# Reading a Binder Interface on an ABC Domain, One Edit at a Time

The surface covered here is a greasy patch with a charged rim. Phenylalanines dominate its middle, while aspartates, lysines and an exposed histidine offer charge and polarity around them. It belongs to the ATP-binding cassette domain-containing protein from Micrarchaeota archaeon, one of a family whose domains bind and hydrolyse ATP.

The binder is a 68-residue miniprotein that meets this patch with its second and third helices and the loop after them. All structures and outcomes below are computed, not measured: each effect comes from a structure prediction model's interface score, and no experiment has confirmed it.

Target sequence: MIEVGNFSLRIKERQILDRIDFAIGKGEALGVSGSMGSGKTSLLYCLKGIIPKMKKGELSGGIKIAGKGSDGLRKDVGIVFQDPNDQIFSKTVYDEVCFGLRNHGHSGAVLEEKAEEALNMMGLWNRRNEDPFVLSHGQRQKLAIASVLAMEPEVLLLDEPTASLDHHTTVEVYRKLDELREEGNTIVVVEHDTDMLVSFADKFLIIDHGMQKAFGDEEIFHNPEVEQAGVKIPWGLKEEKG

Starting binder: MTREERLREIVSDLTDDEELFEEFLSMAENYFKYRIKEFESEEAIFERIRKNIRSTIAQNGFDFNFSD

In silico complex, binder last:
Amino acid sequence: MIEVGNFSLRIKERQILDRIDFAIGKGEALGVSGSMGSGKTSLLYCLKGIIPKMKKGELSGGIKIAGKGSDGLRKDVGIVFQDPNDQIFSKTVYDEVCFGLRNHGHSGAVLEEKAEEALNMMGLWNRRNEDPFVLSHGQRQKLAIASVLAMEPEVLLLDEPTASLDHHTTVEVYRKLDELREEGNTIVVVEHDTDMLVSFADKFLIIDHGMQKAFGDEEIFHNPEVEQAGVKIPWGLKEEKG
Amino acid sequence: MTREERLREIVSDLTDDEELFEEFLSMAENYFKYRIKEFESEEAIFERIRKNIRSTIAQNGFDFNFSD
């Protein structure tokens, strides 16, 4: 589903990503982690096509999603940005979901049906007429996810979706992501905290200073280079010290 | 600059499409009117509106052209 081959990104003479190489299959979940400033967000922007289409950057290597290379913003890739307030723009919860549906050619009863489905998926249908600003931060995050899901993307990208959430809300968001994965969605999640990632993702990618330090299943967290890259070792995988 | 002039400038910097311009301007004006009391300053809400429009363009795959 996602193939990234020897991929590099430079912005204004700075090497932001350096020879990133990985692949994940359809319906797989990828967890991406690394120290702050390691290039994780830039990778998501390259997967969506925001770089180079909306933000300058020189690219080498290649990205294919569903067998297709990049020639602009990928409409079949959805992205949930780190701060839901940067995404949520509409007067009501319902309008926020409907905007993308209209711009993807839906109208009338079909649009209404898809909006209801997306909002029900995220538990927000009964609040559809409310102002998004009265929602809790966690509910705003779920709204951001719902608005992206309504457009039925092939791949869902999430940039630190739980960074500002308490533990209870984090668990709830990951439960919804698990449901989406079980339905066959391909998901990429960037998180600094690896505890939820290890129980969610099938594969993991570790980036430090733009360089790929590890890629594979959860066994990569036993690799000392991963800890040396400043990545928190998931609590369930730590050795007991006696 | 007036609020209206500032909002028109923000939207014109982000899209050349006449239909999108009018739609984004309408959304930006409503957002400003409805949300201004939630922000520390007019500059803060203008910056948020800019981010909202950029995110919307990215999500929907609308045309976006740099000046350079």
């Amino acid at each position: 589903m996602i193939e990234v081959g020897n991929f590099s990104l430079r912005i204004k003479e700075r090497q932001i990503l350096d020879r990133i190489d990985f692949a994940i299959g359809k319906g797989e979940a990828l967890g991406v982690s690394g120290s702050m400033g390691s290039g994780k967000t830039s990778l998501l922007y390259c997967l969506k096509g925001i770089i180079p289409k909306m933000k300058k950057g020189e690219l080498s290597g290649g990205i294919k999603i569903a067998g297709k290379g990049s020639d602009g913003l990928r409409k079949d890739v959805g992205i949930v940005f780190q701060d839901p307030n940067d995404q949520i723009f509409s007067k009501t919860v319902y309008d926020e979901v409907c905007f993308g549906l209209r711009n993807h050619g839906h109208s009338g009863a079909v649009l209404e049906e898809k909006a209801e489905e997306a909002l029900n998926m995220m538990g927000l249908w009964n609040r559809r007429n409310e102002d998004p600003f009265v929602l809790s931060h966690g509910q705003r995050q779920k709204l951001a996810i719902a608005s992206v899901l309504a457009m039925e993307p092939e791949v869902l990208l999430l940039d630190e979706p739980t960074a500002s959430l308490d533990h209870h809300t984090t668990v709830e968001v990951y439960r919804k992501l698990d449901e989406l994965r079980e339905e066959g969605n391909t998901i990429v999640v960037v998180e600094h905290d690896t505890d939820m990632l290890v129980s969610f993702a099938d594969k993991f990618l570790i980036i430090d200073h733009g360089m790929q330090k590890a890629f594979g299943d959860e066994e990569i967290f036993h690799n000392p280079e991963v800890e040396q890259a400043g990545v928190k070792i998931p609590w369930g995988l730590k050795e007991e010290k006696g | 600059m007036t609020r209206e002039e500032r909002l028109r400038e923000i939207v014109s910097d982000l899209t050349d499409d006449e239909e999108l311009f009018e739609e984004f301007l309408s959304m930006a004006e409503n957002y400003f009117k409805y949300r201004i009391k939630e922000f520390e300053s007019e500059e803060a809400i203008f910056e948020r509106i800019r981010k909202n429009i950029r995110s919307t363009i990215a999500q929907n795959g609308f045309d976006f052209n740099f000046s350079d």

In the starting model, binder M27 and Y31 on helix 2 lie against target F89, with R35 paired to D131. Helix 3 runs past target D86, I88 and M54, and binder F62, F64 and F66 follow in the loop. Each mutant is compared with the parent sequence, the best design so far, and its edits are kept only if it ranks higher.

## Y31R/Q59G

What if helix 2 swaps an aromatic ring for a positive charge at Y31R, while Q59G strips a side chain from helix 3? The mutant is inferior by the score, so the parent sequence stands. R31 still touches target F89 and F133 and adds a salt bridge with D131. Q59 had bonded to the backbone of I79 and packed on I79 and M151; G59 keeps only a backbone hydrogen bond to K48. Glycine probably leaves that nonpolar ground uncovered.

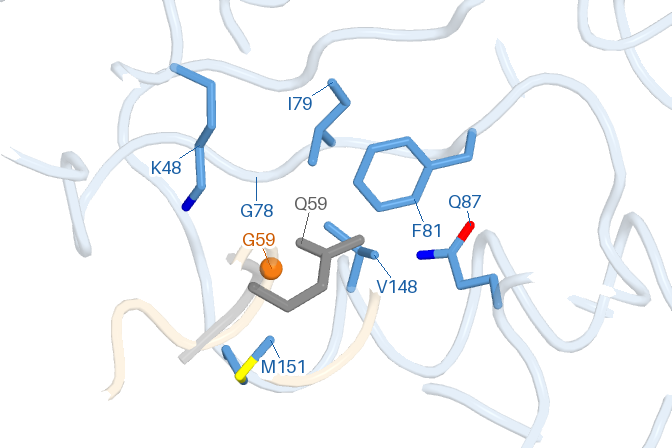
Q59G near target I79, F81 and M151, with the old side chain in gray, the new one in orange and the target's residues in blue. Only one of the repeated predictions is pictured each time, with dashes for its possible hydrogen bonds; a bond that most other predictions lack is treated as absent in the text.

## E38A/A58L/Q59I

Could helix 3 carry more grease, with A58L and Q59I, while E38A trims helix 2? This mutant ranks higher and becomes the new parent sequence. L58 keeps A58's contacts with target I50 and M54 and extends to L73 and F81. I59 trades the I79 and M151 contacts for F81 and Q87. A38 gives up E38's contact with F133. The added nonpolar surface on helix 3 likely helps, though the three edits were not separated.

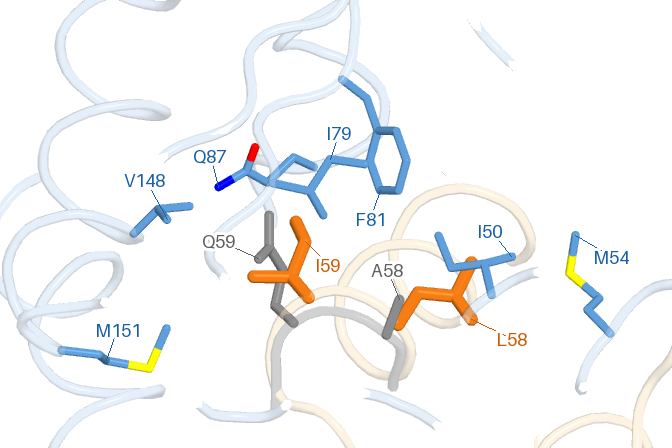
Q59I and A58L beside target I50, M54, I79 and F81.

## M27I/Y34K

Does the middle of helix 2 tolerate a branched side chain at M27I and a charged one at Y34K? The pair is predicted to be harmless, with a score about level with the parent sequence, and is not carried forward. I27 packs on the same F89 and F99 as M27. K34 replaces Y34's packing on target K91 with a hydrogen bond to that residue's backbone and a salt bridge with D131. One nonpolar side chain seems to stand in for another at 27.

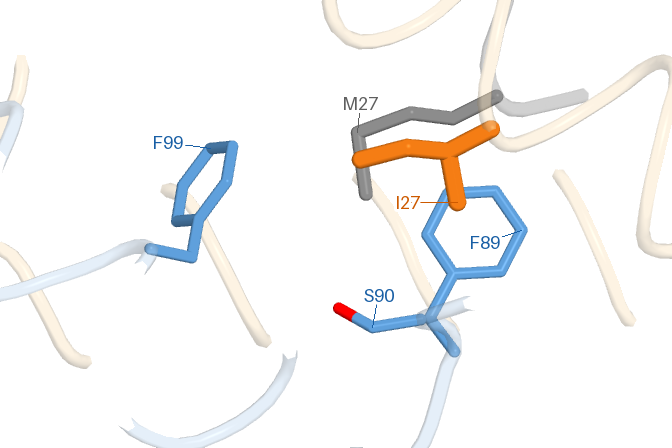
M27I facing target F89, S90 and F99.

## N52K/R54Y

What follows when helix 3 gains a charge at N52K and loses one at R54Y? The modelled interaction gets much weaker. Yet K52 still packs on F89 and bonds to the backbone of I88, adding N85, though N52's backbone bond with D86 is gone. Position 54 only grazes the target before and after. Nearby, R48 loses its salt bridge with D86 while K51 gains one. These contacts don't account for so large a drop.

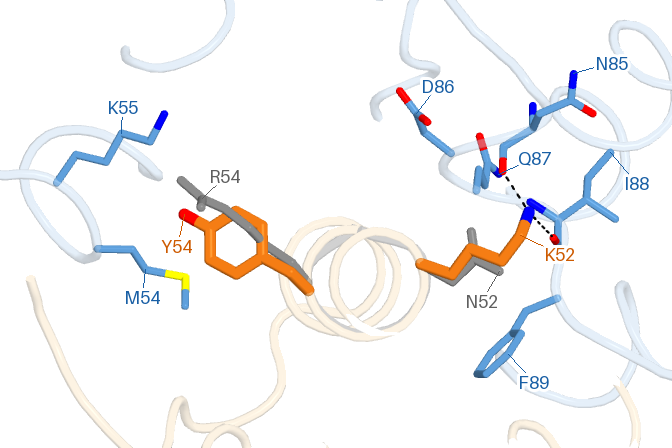
N52K and R54Y near target M54, N85, D86 and F89.

## I59L/F62V/D63Q

Is leucine as good as isoleucine at I59L, if F62V and D63Q also alter the loop? By the score this mutant is far inferior. L59 holds on to target F81 and Q87 and adds I79, but loses the backbone bond to K48. V62 keeps N103 and drops F99, while position 63 had little contact to lose. The smaller, non-aromatic valine may serve F99 less well, but the blame can't be assigned to one edit.

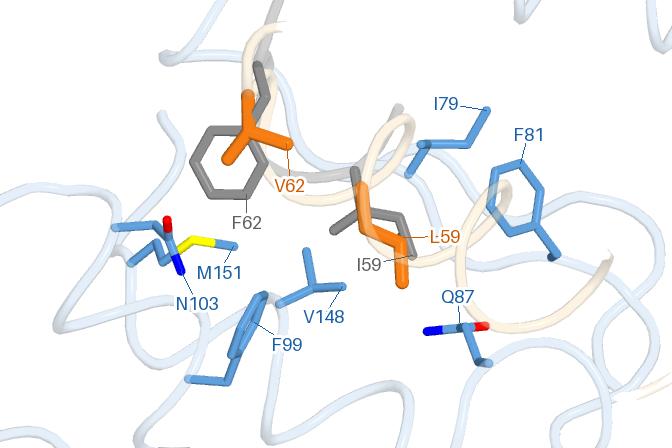
I59L and F62V near target F81, Q87, F99 and N103.

## N52S/S55R/F64W

Can helix 3 accept a shorter side chain at N52S and a longer one at S55R, with a bigger ring in the loop at F64W? The mutant ranks lower. S52 still packs on F89 but loses N52's hydrogen bonds with D86 and the backbone of I88. R55 packs on F81 and D86 without S55's bond to the D86 backbone. W64 keeps all of F64's neighbours: K53, M54 and L73. The lost polar contacts are a plausible cause.

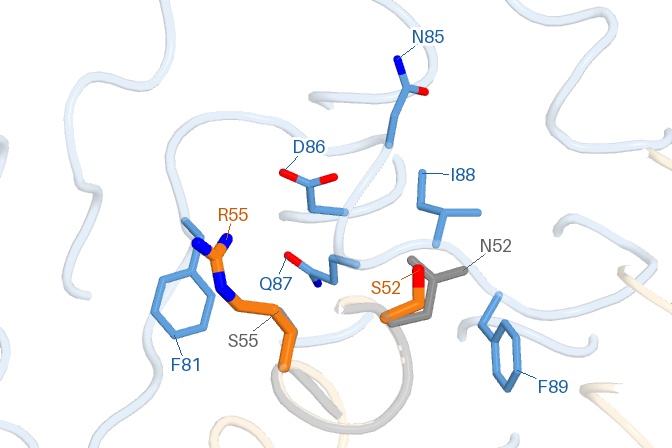
N52S and S55R near target F81, D86, I88 and F89.

## R35H/R48H/S67L

What if both arginines facing the target's aspartates become histidines, R35H and R48H, and S67L adds grease to the tail? This combination is predicted to be strongly harmful, and the model settles on no reliable placement, so there are no new contacts to read. In the parent sequence R35 pairs with D131 and packs on F133, while R48 pairs with D86. Histidine, often uncharged, is probably a poorer partner for D131 than arginine.

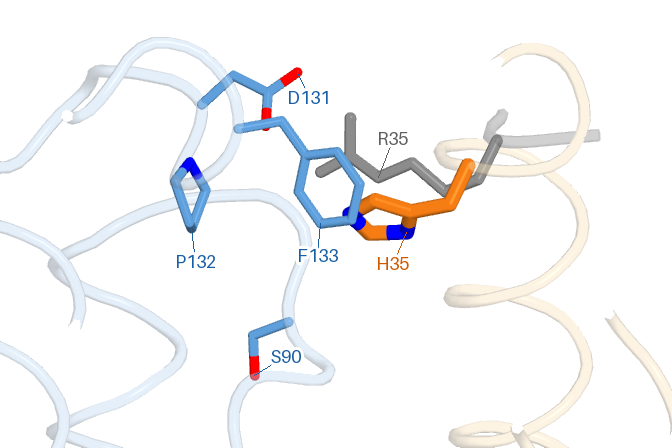
R35H laid onto the earlier design's pose, near target D131 and F133.

## E23P/F64L

How does the interface take a proline in helix 2 at E23P and a loop ring replaced at F64L? It ranks far lower. P23 has no lasting contact, where E23 packed on F99 and paired with target R102. L64 touches only M54, where F64 also reached K53 and L73. Leucine, smaller and without a ring, likely covers less here, but E23P may matter as much.

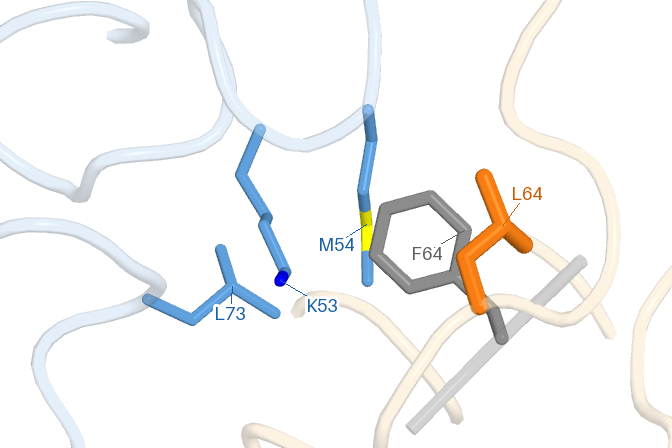
F64L beside target K53, M54 and L73.

## R48K/I57V/F64W

Is any positive charge enough at R48K, with I57V trimming helix 3 and F64W enlarging the loop's ring? The modelled interaction is far weaker. K48 keeps the salt bridge with D86 and bonds to the backbone of N85. Position 57 was marginal already. W64, this time, holds only M54 and loses K53 and L73. Tryptophan's extra bulk may suit this spot poorly, though the edits came together.

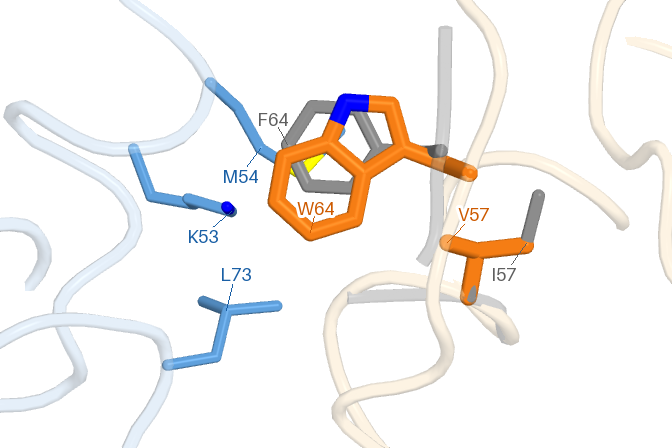
F64W and I57V near target K53, M54 and L73.

## F24V/N52K

What happens when F24V removes a ring from helix 2 and N52K puts a lysine on helix 3? The mutant is far inferior by the score, again without a trustworthy placement. What is at stake is F24's packing on F99, along with N52's contacts with D86, I88 and F89. Valine can offer F99 no aromatic ring, which may contribute.

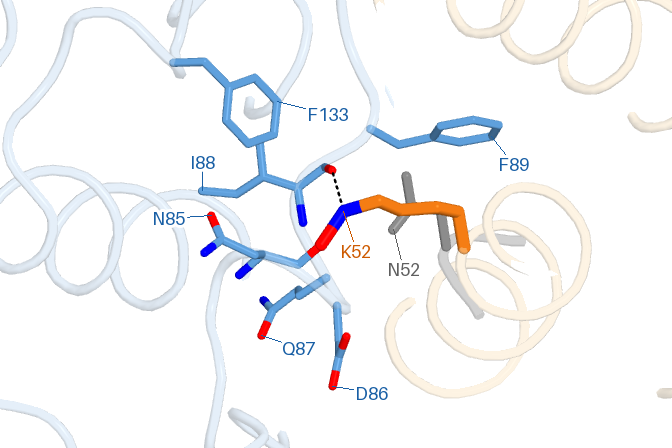
N52K near target D86, I88 and F89.

## Y31S/N60Q/D68M

Can helix 2 spare its tyrosine at Y31S while N60Q lengthens a side chain and D68M adds grease at the tail? These edits are predicted to be very harmful. S31 keeps F89 but loses F133. Q60 leaves H104 for F99 and M151, and M68 gains packing on M54 and K55. R35's salt bridge with D131 also disappears. Small, polar serine probably makes a weak substitute for tyrosine's ring, but three edits share the result.

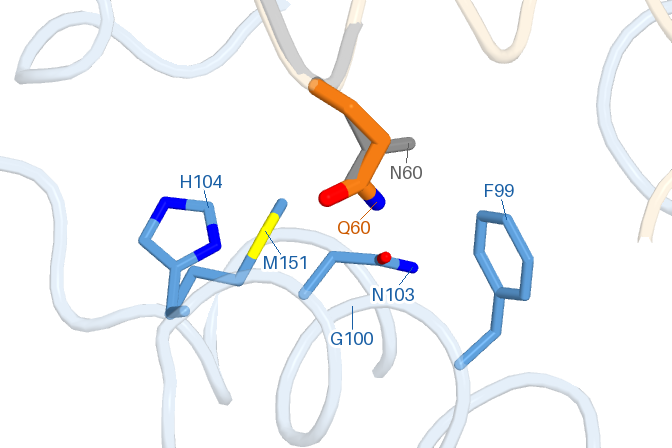
N60Q near target F99, N103, H104 and M151.

## M27L/K51L

Does leucine serve at M27L, and can helix 3 give up a charge at K51L? The score hardly moves, and the parent sequence stays. L27 packs on F89 and F99 just as M27 does, while L51 only skims D86, on which K51 had packed. Position 27 appears to need nonpolar bulk more than one exact shape.

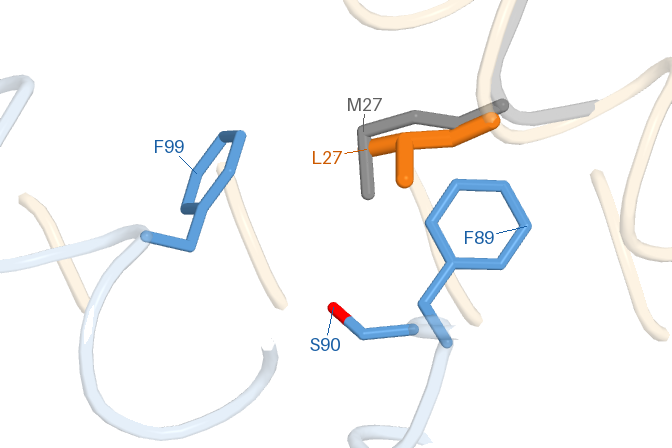
M27L facing target F89, S90 and F99.

## F24Y/N60V

Would a ring with a hydroxyl do at F24Y, with N60V turning a polar side chain greasy? It ranks far below the parent sequence. Y24 still packs on F99. V60 keeps the backbone bond to H104 but packs on N103 instead of H104. With so much preserved, the contacts leave the size of the loss unexplained.

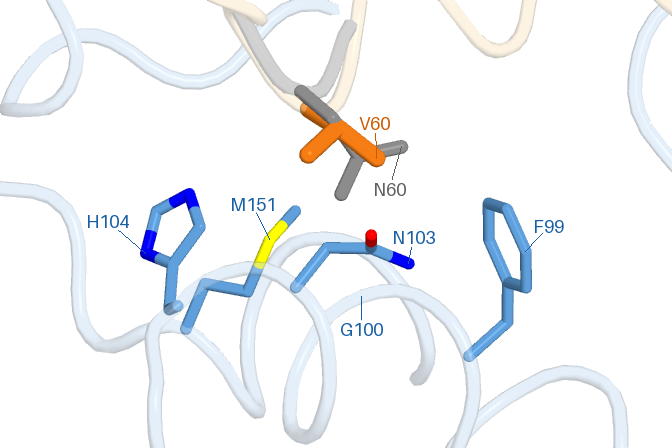
N60V near target F99, N103 and H104.

## N60S/F66Y

What if N60S shortens the end of helix 3 and F66Y adds a hydroxyl in the tail? The modelled interaction again gets much weaker. S60 keeps its backbone bond to H104 but no longer packs there, and Y66 only brushes M54. F62 also loses F99, and F64 loses K53. Tyrosine's polar hydroxyl may suit M54 less well than plain phenylalanine, though N60S could be equally to blame.

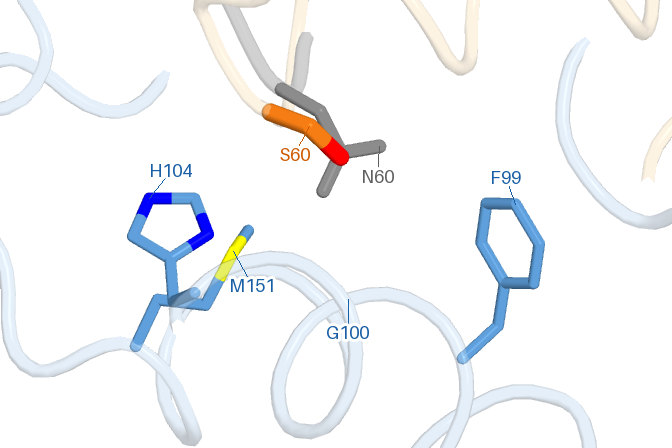
N60S near target F99, G100 and H104.

## E23Q/G61S

Can helix 2 drop a negative charge at E23Q while G61S gives the loop a small polar side chain? The mutant is superior by the score, and both edits join the parent sequence. Q23 keeps F99 and exchanges the salt bridge with R102 for a hydrogen bond to N103. S61 bonds to K48 and to the backbone of R74, and packs on L73 and K75, where G61 made only faint contact. Serine's hydroxyl, absent in glycine, likely helps, though E23Q shares the credit.

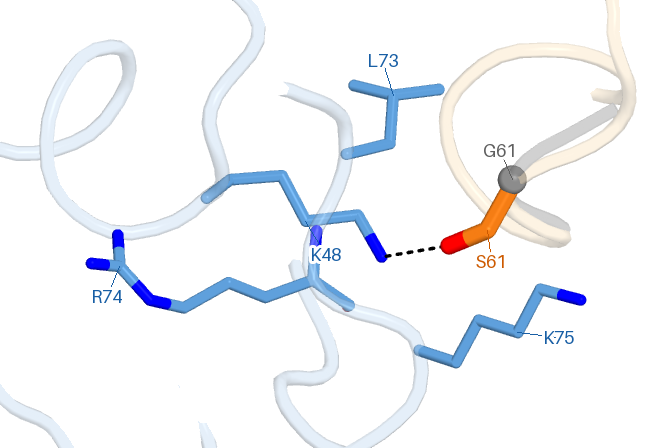
G61S near target K48, L73, R74 and K75.

## Q23S/M27V/R48M

How much changes if Q23S shortens one side chain, M27V another, and R48M removes a charge? Very little: the mutant is predicted to be neutral, and its edits are not adopted. S23 keeps F99 and N103, and V27 keeps F89 and F99. M48 barely meets N85 and D86, so the salt bridge is gone. Binder L20 now packs on F99 and N103, which may offset that loss.

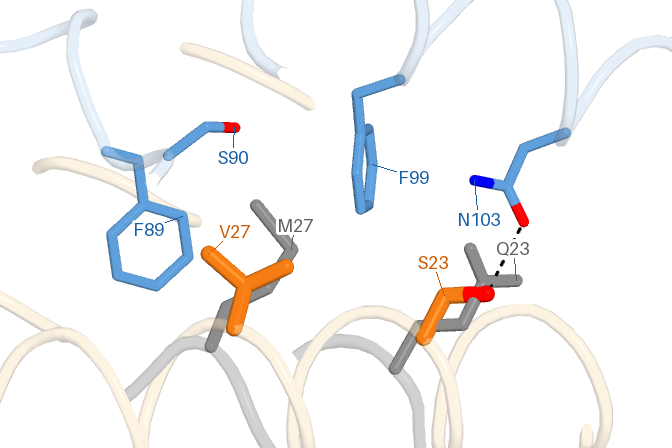
M27V and Q23S near target F89, F99 and N103.

## The best design

The top-ranked sequence is the start plus E23Q, E38A, A58L, Q59I and G61S. It is predicted to be better than the start, with a confidently modelled interface.

Final binder: MTREERLREIVSDLTDDEELFEQFLSMAENYFKYRIKAFESEEAIFERIRKNIRSTILINSFDFNFSD

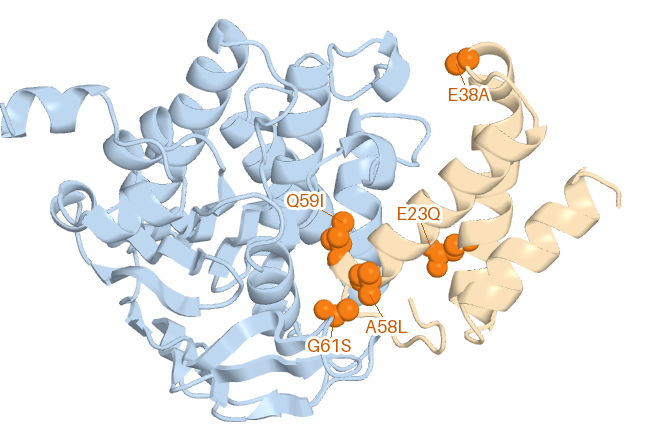
The whole final complex, with the target in pale blue, the binder in pale orange and the side chains that differ from the start as orange spheres.

## What this target wants from a binder

The predictions favor a nonpolar core. Position 27 should be greasy, and methionine, isoleucine, leucine and valine all appear to serve against target F89 and F99. Leucine at 58 and isoleucine at 59 came in together with a gain; glycine or leucine at 59 appeared only in lower-ranked mutants. Phenylalanine is the safer choice at 24, 62, 64 and 66, and tyrosine at 31, since every replacement tried there sat in a mutant that ranked lower.

Around that core, polarity has to be placed with care. Arginine at 35 suits target D131. Asparagine at 52 and 60 is best left alone: lysine or serine at 52, and glutamine, valine or serine at 60, all came with losses, though the contacts don't fully say why. Serine at 61 looks useful near K48 and R74, and glutamine or serine at 23 can reach N103.

Charge facing D86 looks less critical than it first appears. K51L and R48M each sat in a neutral mutant, even though R48H and R48K accompanied large losses. Because every mutant combined edits, these lessons are leads to test one at a time.